# Shaping a minibinder against very short patch repair endonuclease

The surface this binder covers is a patchwork of helices and loops, with aromatic side chains and prolines set among lysines and a few acidic residues. It belongs to the target, very short patch repair endonuclease, a bacterial DNA repair enzyme.

Target sequence: MTDSLTPEHRSRNMAAIKSTNTRPEMLVRRYLHGLGFRYQLHHADLPGKPDLFLKKYHTAIFIHGCFWHRHEHCKYAYTPKSNLEFWQTKFQKNIENDARKQALLLEAGINVVVIWECEIKNGSFKHWIVDVLQENSGVTHDRGS

Starting binder, 70 residues in three helices: DEEEFEEDLDYFIYYTAKFYKDQGLKEVDEALYDLLESFLEYIKGEDFAKENLDDYKEYFKERFKIIFNQ

Predicted starting complex, target first:
């Protein structure tokens, strides 16, 4: 079917798309900050360069795009239609890098948490992140003590 | 639905730019345009991708540059 949109209409659609989104890590950061958690960004001294580091909880958070980090059983980790071997090589290297970064952090005594793109989109990370952070602190109760 | 497509596209571009930045790759290349076409086909279907790819290539390139330089 021929595209029913004019060039100007498609430009308006593109502009609307441009206006829609905040970086996924900002959504996570705002949620955690709003609950009273504090974190460091871009901590140069940490192996693996996690997206967030919560020092009080000894926890590094990685925020993973599902496609590039190959989230298992996720619709966003679909198989590219063409150039499959080319992309599979990049995916494999990315998976190996993820494992290496996480292992280095664990060896340094730092807990690792991964929040997937799809969990941010549907908000499901909000149902578990606080409990995990509290467990990682070695104190299983609240942050207000 | 249309709102979900817009979000999925923005996240696709964001994470693609982040991946390229982490690899030290500075520019959108033909392989990324092929990947964009695959994304559009996957989300909206083959006819949509064929008819709209050129507009989305331009949008992708502009958004990629903005995100890459953040």

All structures and outcomes here are computed, and none has been measured in a laboratory. Each round mutates the baseline, the best design so far. Target residues are marked as such, and all others belong to the binder.

## Round 1: L35R

Q: True or false: is L35R predicted to outperform the baseline in binding the target?

A: False, it is predicted to do far worse. In helix 2, L35 rests against target F67, W68, P80 and W87. With arginine, no reliable binding arrangement emerges, probably because this hydrophobic patch accommodates a charge poorly.

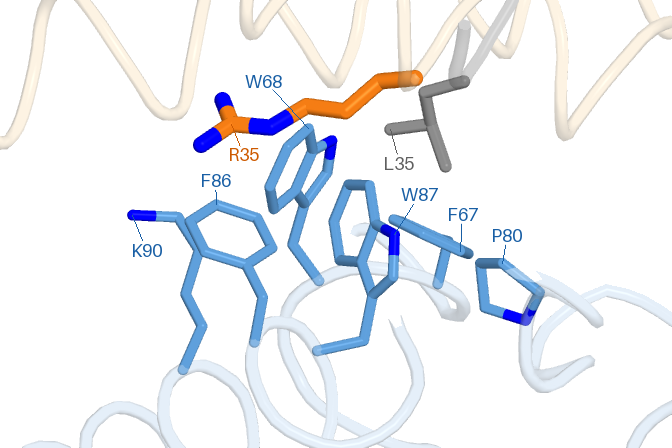
L35R is shown with the old side chain gray, the new one orange, and target residues including F67, W68 and W87 blue. These views use one predicted model apiece and draw its polar contacts as dashes; the text follows the consensus of the predictions, so the two can differ.

## Round 2: Y14W+T16L+L35F

Q: Is Y14W+T16L+L35F predicted to strengthen or weaken binding?

A: It is predicted to weaken it. The binder sits differently, losing helix 1's hydrogen bonds from Y14 to target E25 and from T16 to target W68. F35 leaves the aromatic patch and only grazes target M14. No single mutation can be blamed.

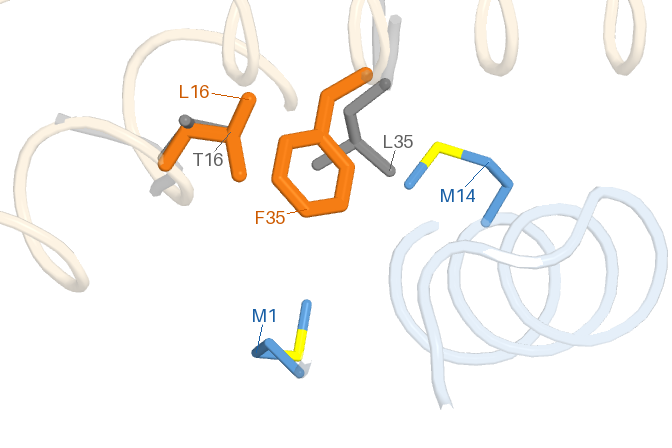
L35F and T16L appear with target M1 and M14, the old binder overlaid on the new pose.

## Round 3: D8N+Y11H+Y56E

Q: What, in short, does D8N+Y11H+Y56E mean for binding?

A: Predicted binding is essentially unaltered, so the baseline stays. In helix 1, N8 trades a salt bridge with target K121 for a hydrogen bond. H11 still touches target P24 and hydrogen bonds to target T22 and K121, while E56 in helix 3 lets go of target M14. Gains and losses may cancel.

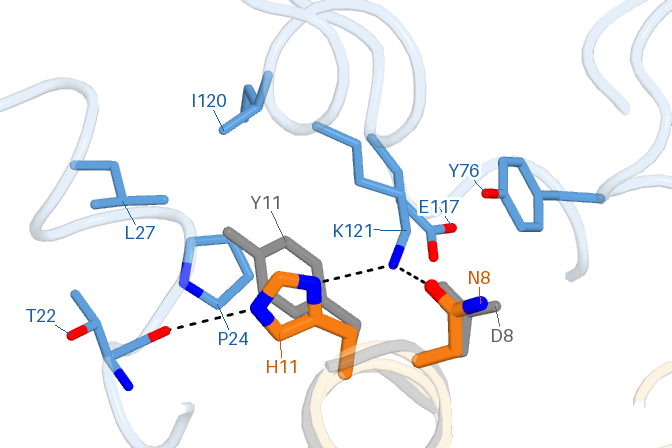
Y11H and D8N are shown among target T22, P24, Y76, E117 and K121.

## Round 4: Y15F

Q: How does Y15F affect affinity for the target?

A: Predicted affinity increases greatly, and Y15F enters the baseline. This helix 1 ring keeps its contacts with target P24, H64, G65 and E117 and adds target I63. The binder shifts, and K18 gains a hydrogen bond to the backbone of target I63. Removing the hydroxyl plausibly lets the ring settle in without burying a polar group.

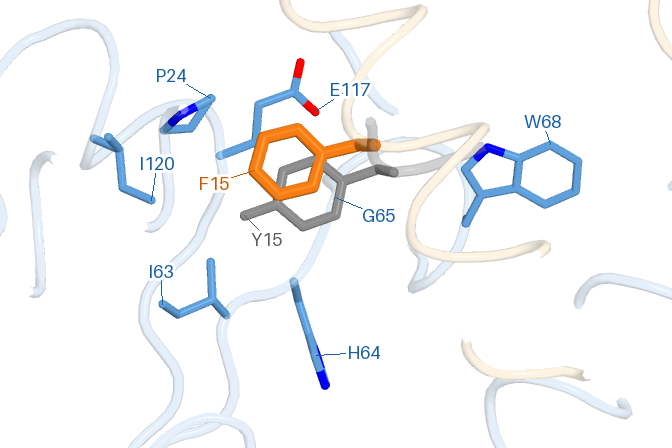
Y15F is shown with target P24, I63, H64, G65 and E117.

## Round 5: E2L+T16I+F39M

Q: Which word fits the binding of E2L+T16I+F39M, stronger or weaker?

A: Weaker, by a large predicted margin. I16 still lies against target W68 but cannot make threonine's hydrogen bond. In helix 2, M39 touches target Y78 where F39 makes a backbone hydrogen bond, and L2, near the chain's start, just brushes target R10. The missing threonine hydroxyl is a possible cause, though it is not tested alone.

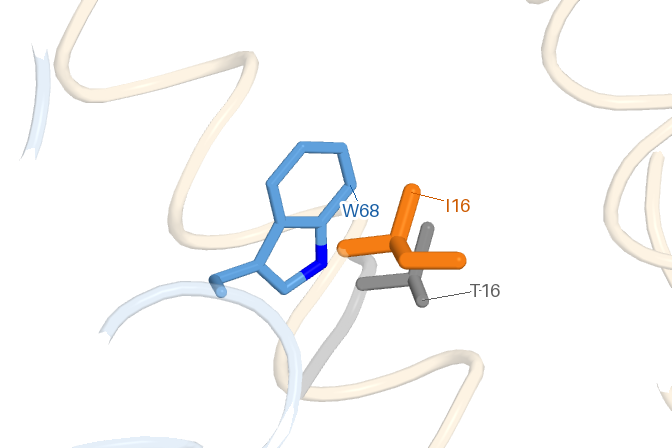
T16I is shown beside target W68.

## Round 6: Q23F+A31P+S38D

Q: True or false: is Q23F+A31P+S38D expected to bind better than the baseline?

A: True, it is expected to, and all three mutations carry forward. In helix 2, S38 only skims a target loop, whereas D38 hydrogen bonds to the backbone of target K81 and S82 and to that serine's side chain. In helix 1, F23 leans on target K93 and N94, where glutamine has no lasting contact. P31 lightly touches target N83, F86 and W87. A carboxylate suits backbone amides and a ring suits lysine's carbon chain, but the credit cannot be divided.

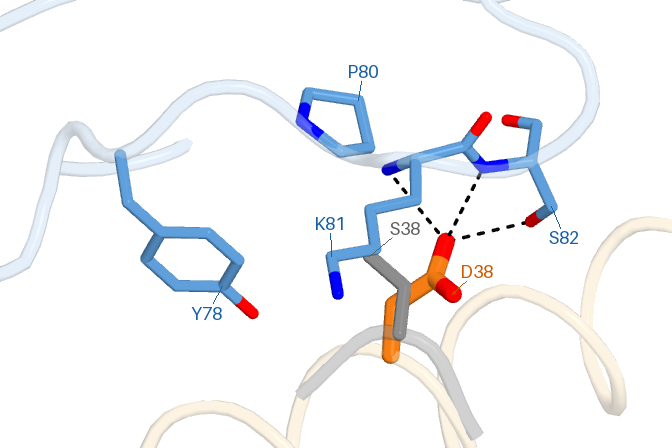
S38D is shown with target Y78, P80, K81 and S82.

## Round 7: E41D

Q: Does E41D strengthen or weaken predicted binding?

A: It weakens predicted binding greatly. E41 in helix 2 lies against target K81 and forms a salt bridge with it. D41 holds no contact, and the binder shifts. Aspartate has the same charge but is one carbon shorter, so reach appears to matter.

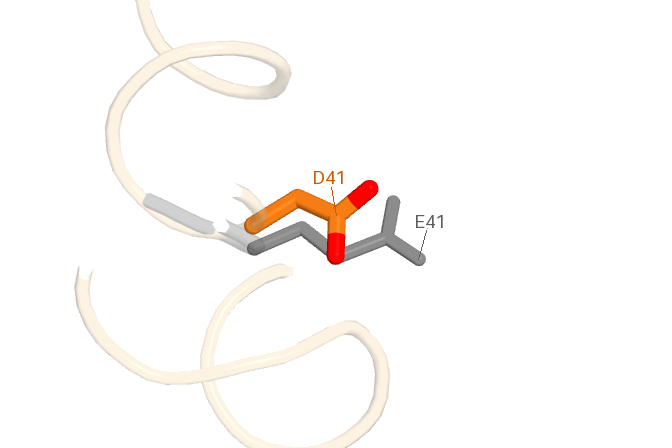
E41D is shown with the old binder overlaid on the new pose and no target residue near enough to draw.

## Round 8: E6Y

Q: What is the binding consequence of E6Y?

A: Modelled binding is about the same, and E6 stays. Early in helix 1, contact with target A16 gives way to glancing contact with target R12 and N13. E2 gains a salt bridge to target R12 as E4 loses one to target K75. Position 6 seems peripheral.

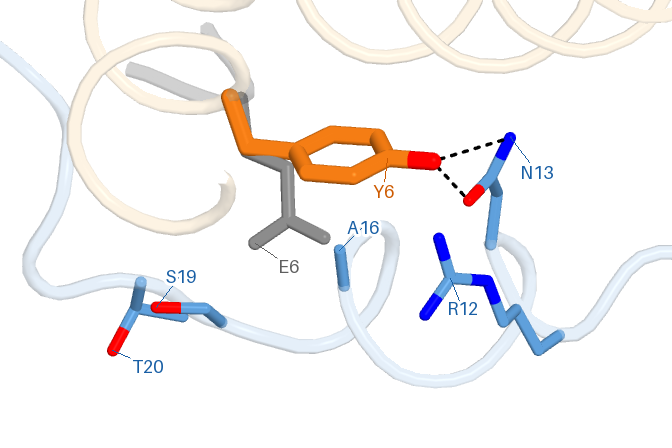
E6Y is shown near target R12, N13 and A16.

## Round 9: Y11N+L35V+Y42H

Q: What does Y11N+L35V+Y42H do to affinity?

A: Computed affinity decreases sharply. Y11 touches target P24, E117, I120 and K121, while N11 keeps only target E117. V35 loses target W68 and P80. H42 in helix 2 retains tyrosine's hydrogen bond to the backbone of target K75. All three side chains shrink, so looser packing is a likely explanation.

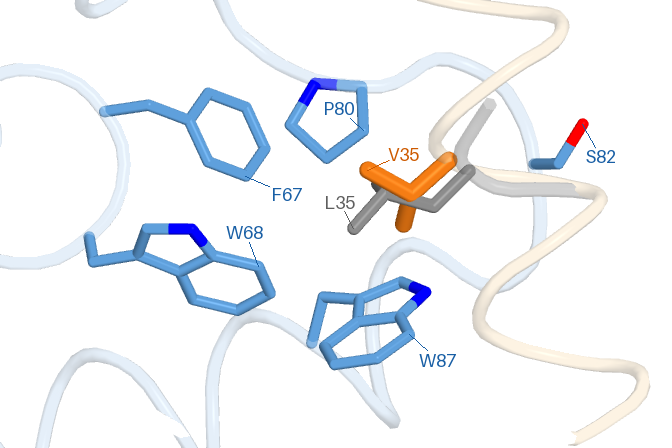
L35V is shown with target F67, W68, P80 and W87.

## Round 10: R63N

Q: Is binding stronger or weaker with R63N?

A: Neither, the prediction is about equal, and R63 stays. Its hydrogen bond from helix 3 to target N21 disappears with asparagine, while Y56 picks up target L5. That bond appears dispensable.

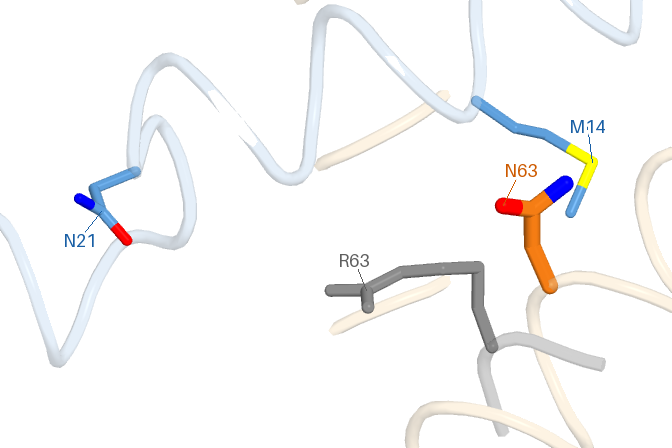
R63N is shown with target M14 and N21.

## Round 11: F23H

Q: True or false: is F23H predicted to outdo the baseline?

A: False, the two are predicted to tie, and F23 stays. Histidine exchanges packing against target K93 and N94 for a hydrogen bond to the latter. This partly polar site seems to accept either ring.

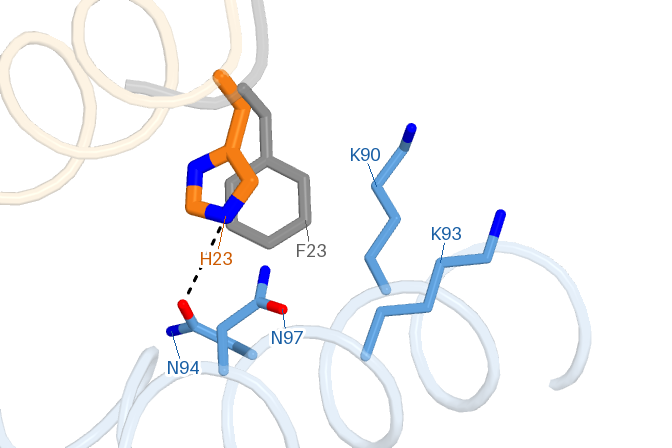
F23H is shown with target K90, K93, N94 and N97.

## Round 12: Y14F+L25E+D38A

Q: Is Y14F+L25E+D38A expected to strengthen or weaken binding?

A: It is expected to weaken it greatly. F14 keeps its packing but lacks the hydrogen bond to target E25. In the binder's loop, L25E gives up contact with target K90, and A38 loses the hydrogen bonds to target K81 and S82. Any of these losses could contribute.

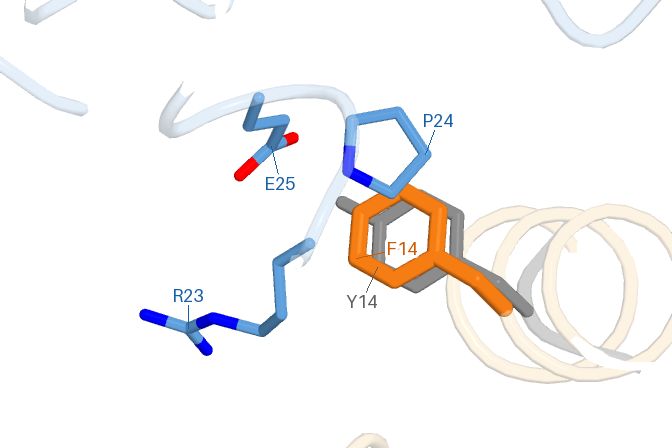
Y14F is shown with target R23, P24 and E25.

## Round 13: Y42A

Q: How can the effect of Y42A on binding be summed up?

A: Predicted binding is much reduced. Y42 lies against target K75 and Y78 and hydrogen bonds to that lysine's backbone. Alanine reaches neither, and the salt bridge from E4 to target K75 also goes. The large side chain probably anchors this end of helix 2.

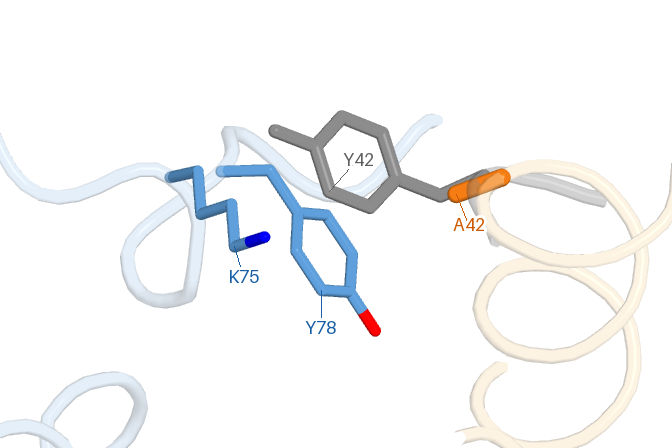
Y42A is shown with target K75 and Y78.

## Round 14: L35F

Q: What effect does L35F alone have on affinity?

A: Modelled affinity decreases. Phenylalanine keeps target F67, P80 and W87 but exchanges target W68 for target Y78. Elsewhere, D8 loses its hydrogen bond to target Y76. Since both side chains are hydrophobic, the patch seems to select for leucine's shape too.

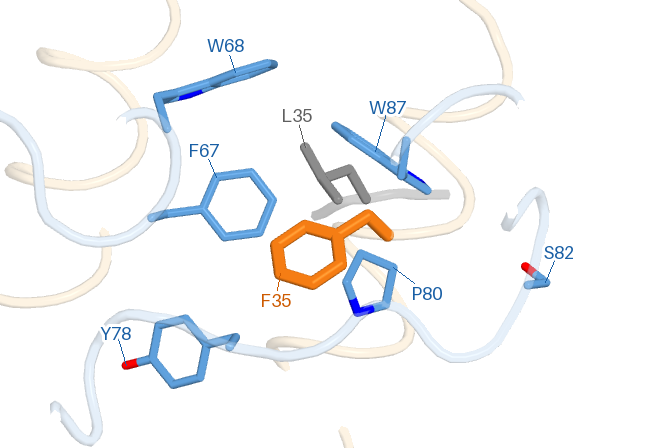
L35F is shown with target F67, W68, Y78, P80 and W87.

## Round 15: Y11E

Q: Stronger or weaker: which describes binding with Y11E?

A: Weaker, according to the prediction. E11 forms a salt bridge with target K121, but loses target P24 and I120 and brings its negative charge close to target E117. Repulsion and lost ring packing probably outweigh the new pairing, which fits the tie with a histidine ring in round 3.

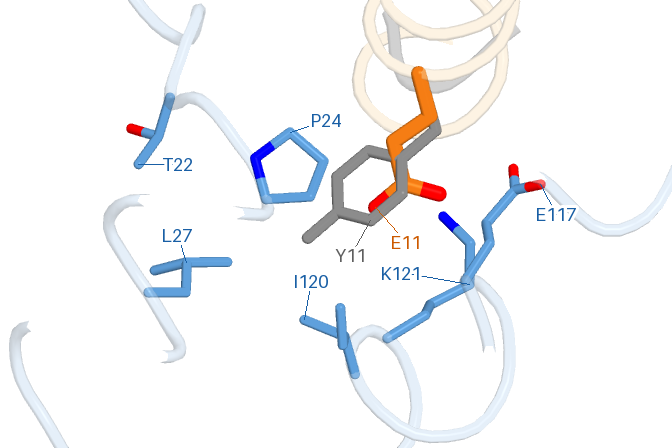
Y11E is shown with target P24, E117, I120 and K121.

## Round 16: E6D+F19V+F39Y

Q: True or false: is E6D+F19V+F39Y predicted to beat the baseline?

A: False, it is predicted to fall far short. F19 in helix 1 spans target W68, K90 and N94, whereas V19 reaches only the tryptophan. D6 leaves target A16 and grazes target K18, and position 39 skims target Y78 either way. Losing the F19 ring is a plausible cause, but it is not isolated.

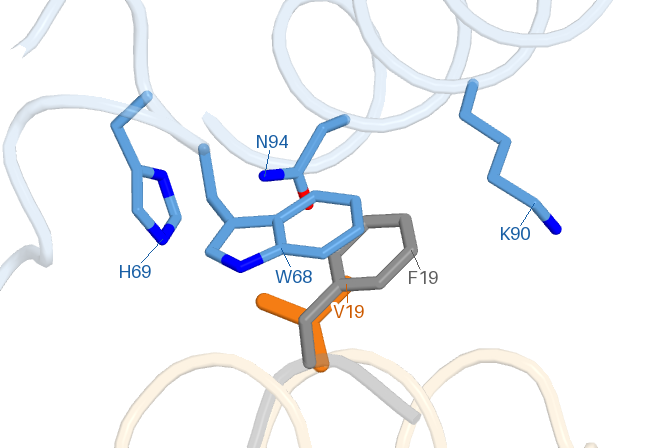
F19V is shown with target W68, H69, K90 and N94.

## The final design: Y15F+Q23F+A31P+S38D

The best design is the baseline set in round 6. It is predicted to bind far better than the start, with a confidently modelled interface.

Final sequence: DEEEFEEDLDYFIYFTAKFYKDFGLKEVDEPLYDLLEDFLEYIKGEDFAKENLDDYKEYFKERFKIIFNQ

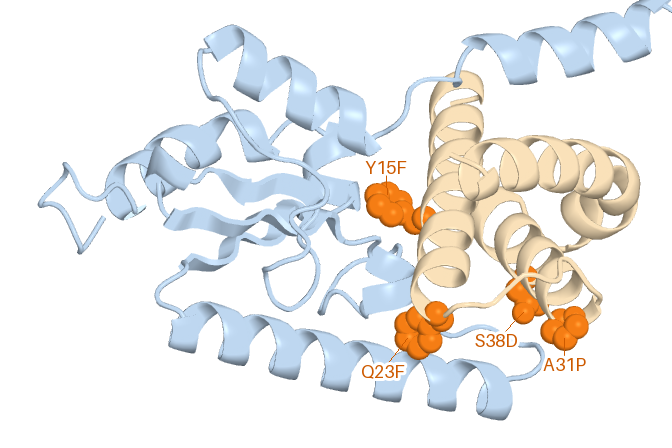
The whole final complex shows the target in pale blue and the binder in pale orange, with side chains that differ from the start as orange spheres.

## What this target wants from a binder

On helix 1, the predictions favor aromatic rings. The clearest case is phenylalanine over tyrosine at 15, against target P24 and I63 to G65, while at 11 tyrosine does better than glutamate. Y14, T16 and F19 look worth keeping, though that evidence comes only from combined mutations.

On helix 2, they favor leucine at 35 in the target's aromatic patch, glutamate at 41 to reach target K81, and tyrosine at 42 against target K75 and Y78. Aspartate at 38 fits the neighbouring target loop, although its gain is shared with F23 and P31. Positions 6, 23 and 63 each tolerate a single substitution.

The predictions argue against arginine or a bulky ring at 35, a negative charge at 11 beside target E117, and shortening the side chains at 41 or 42.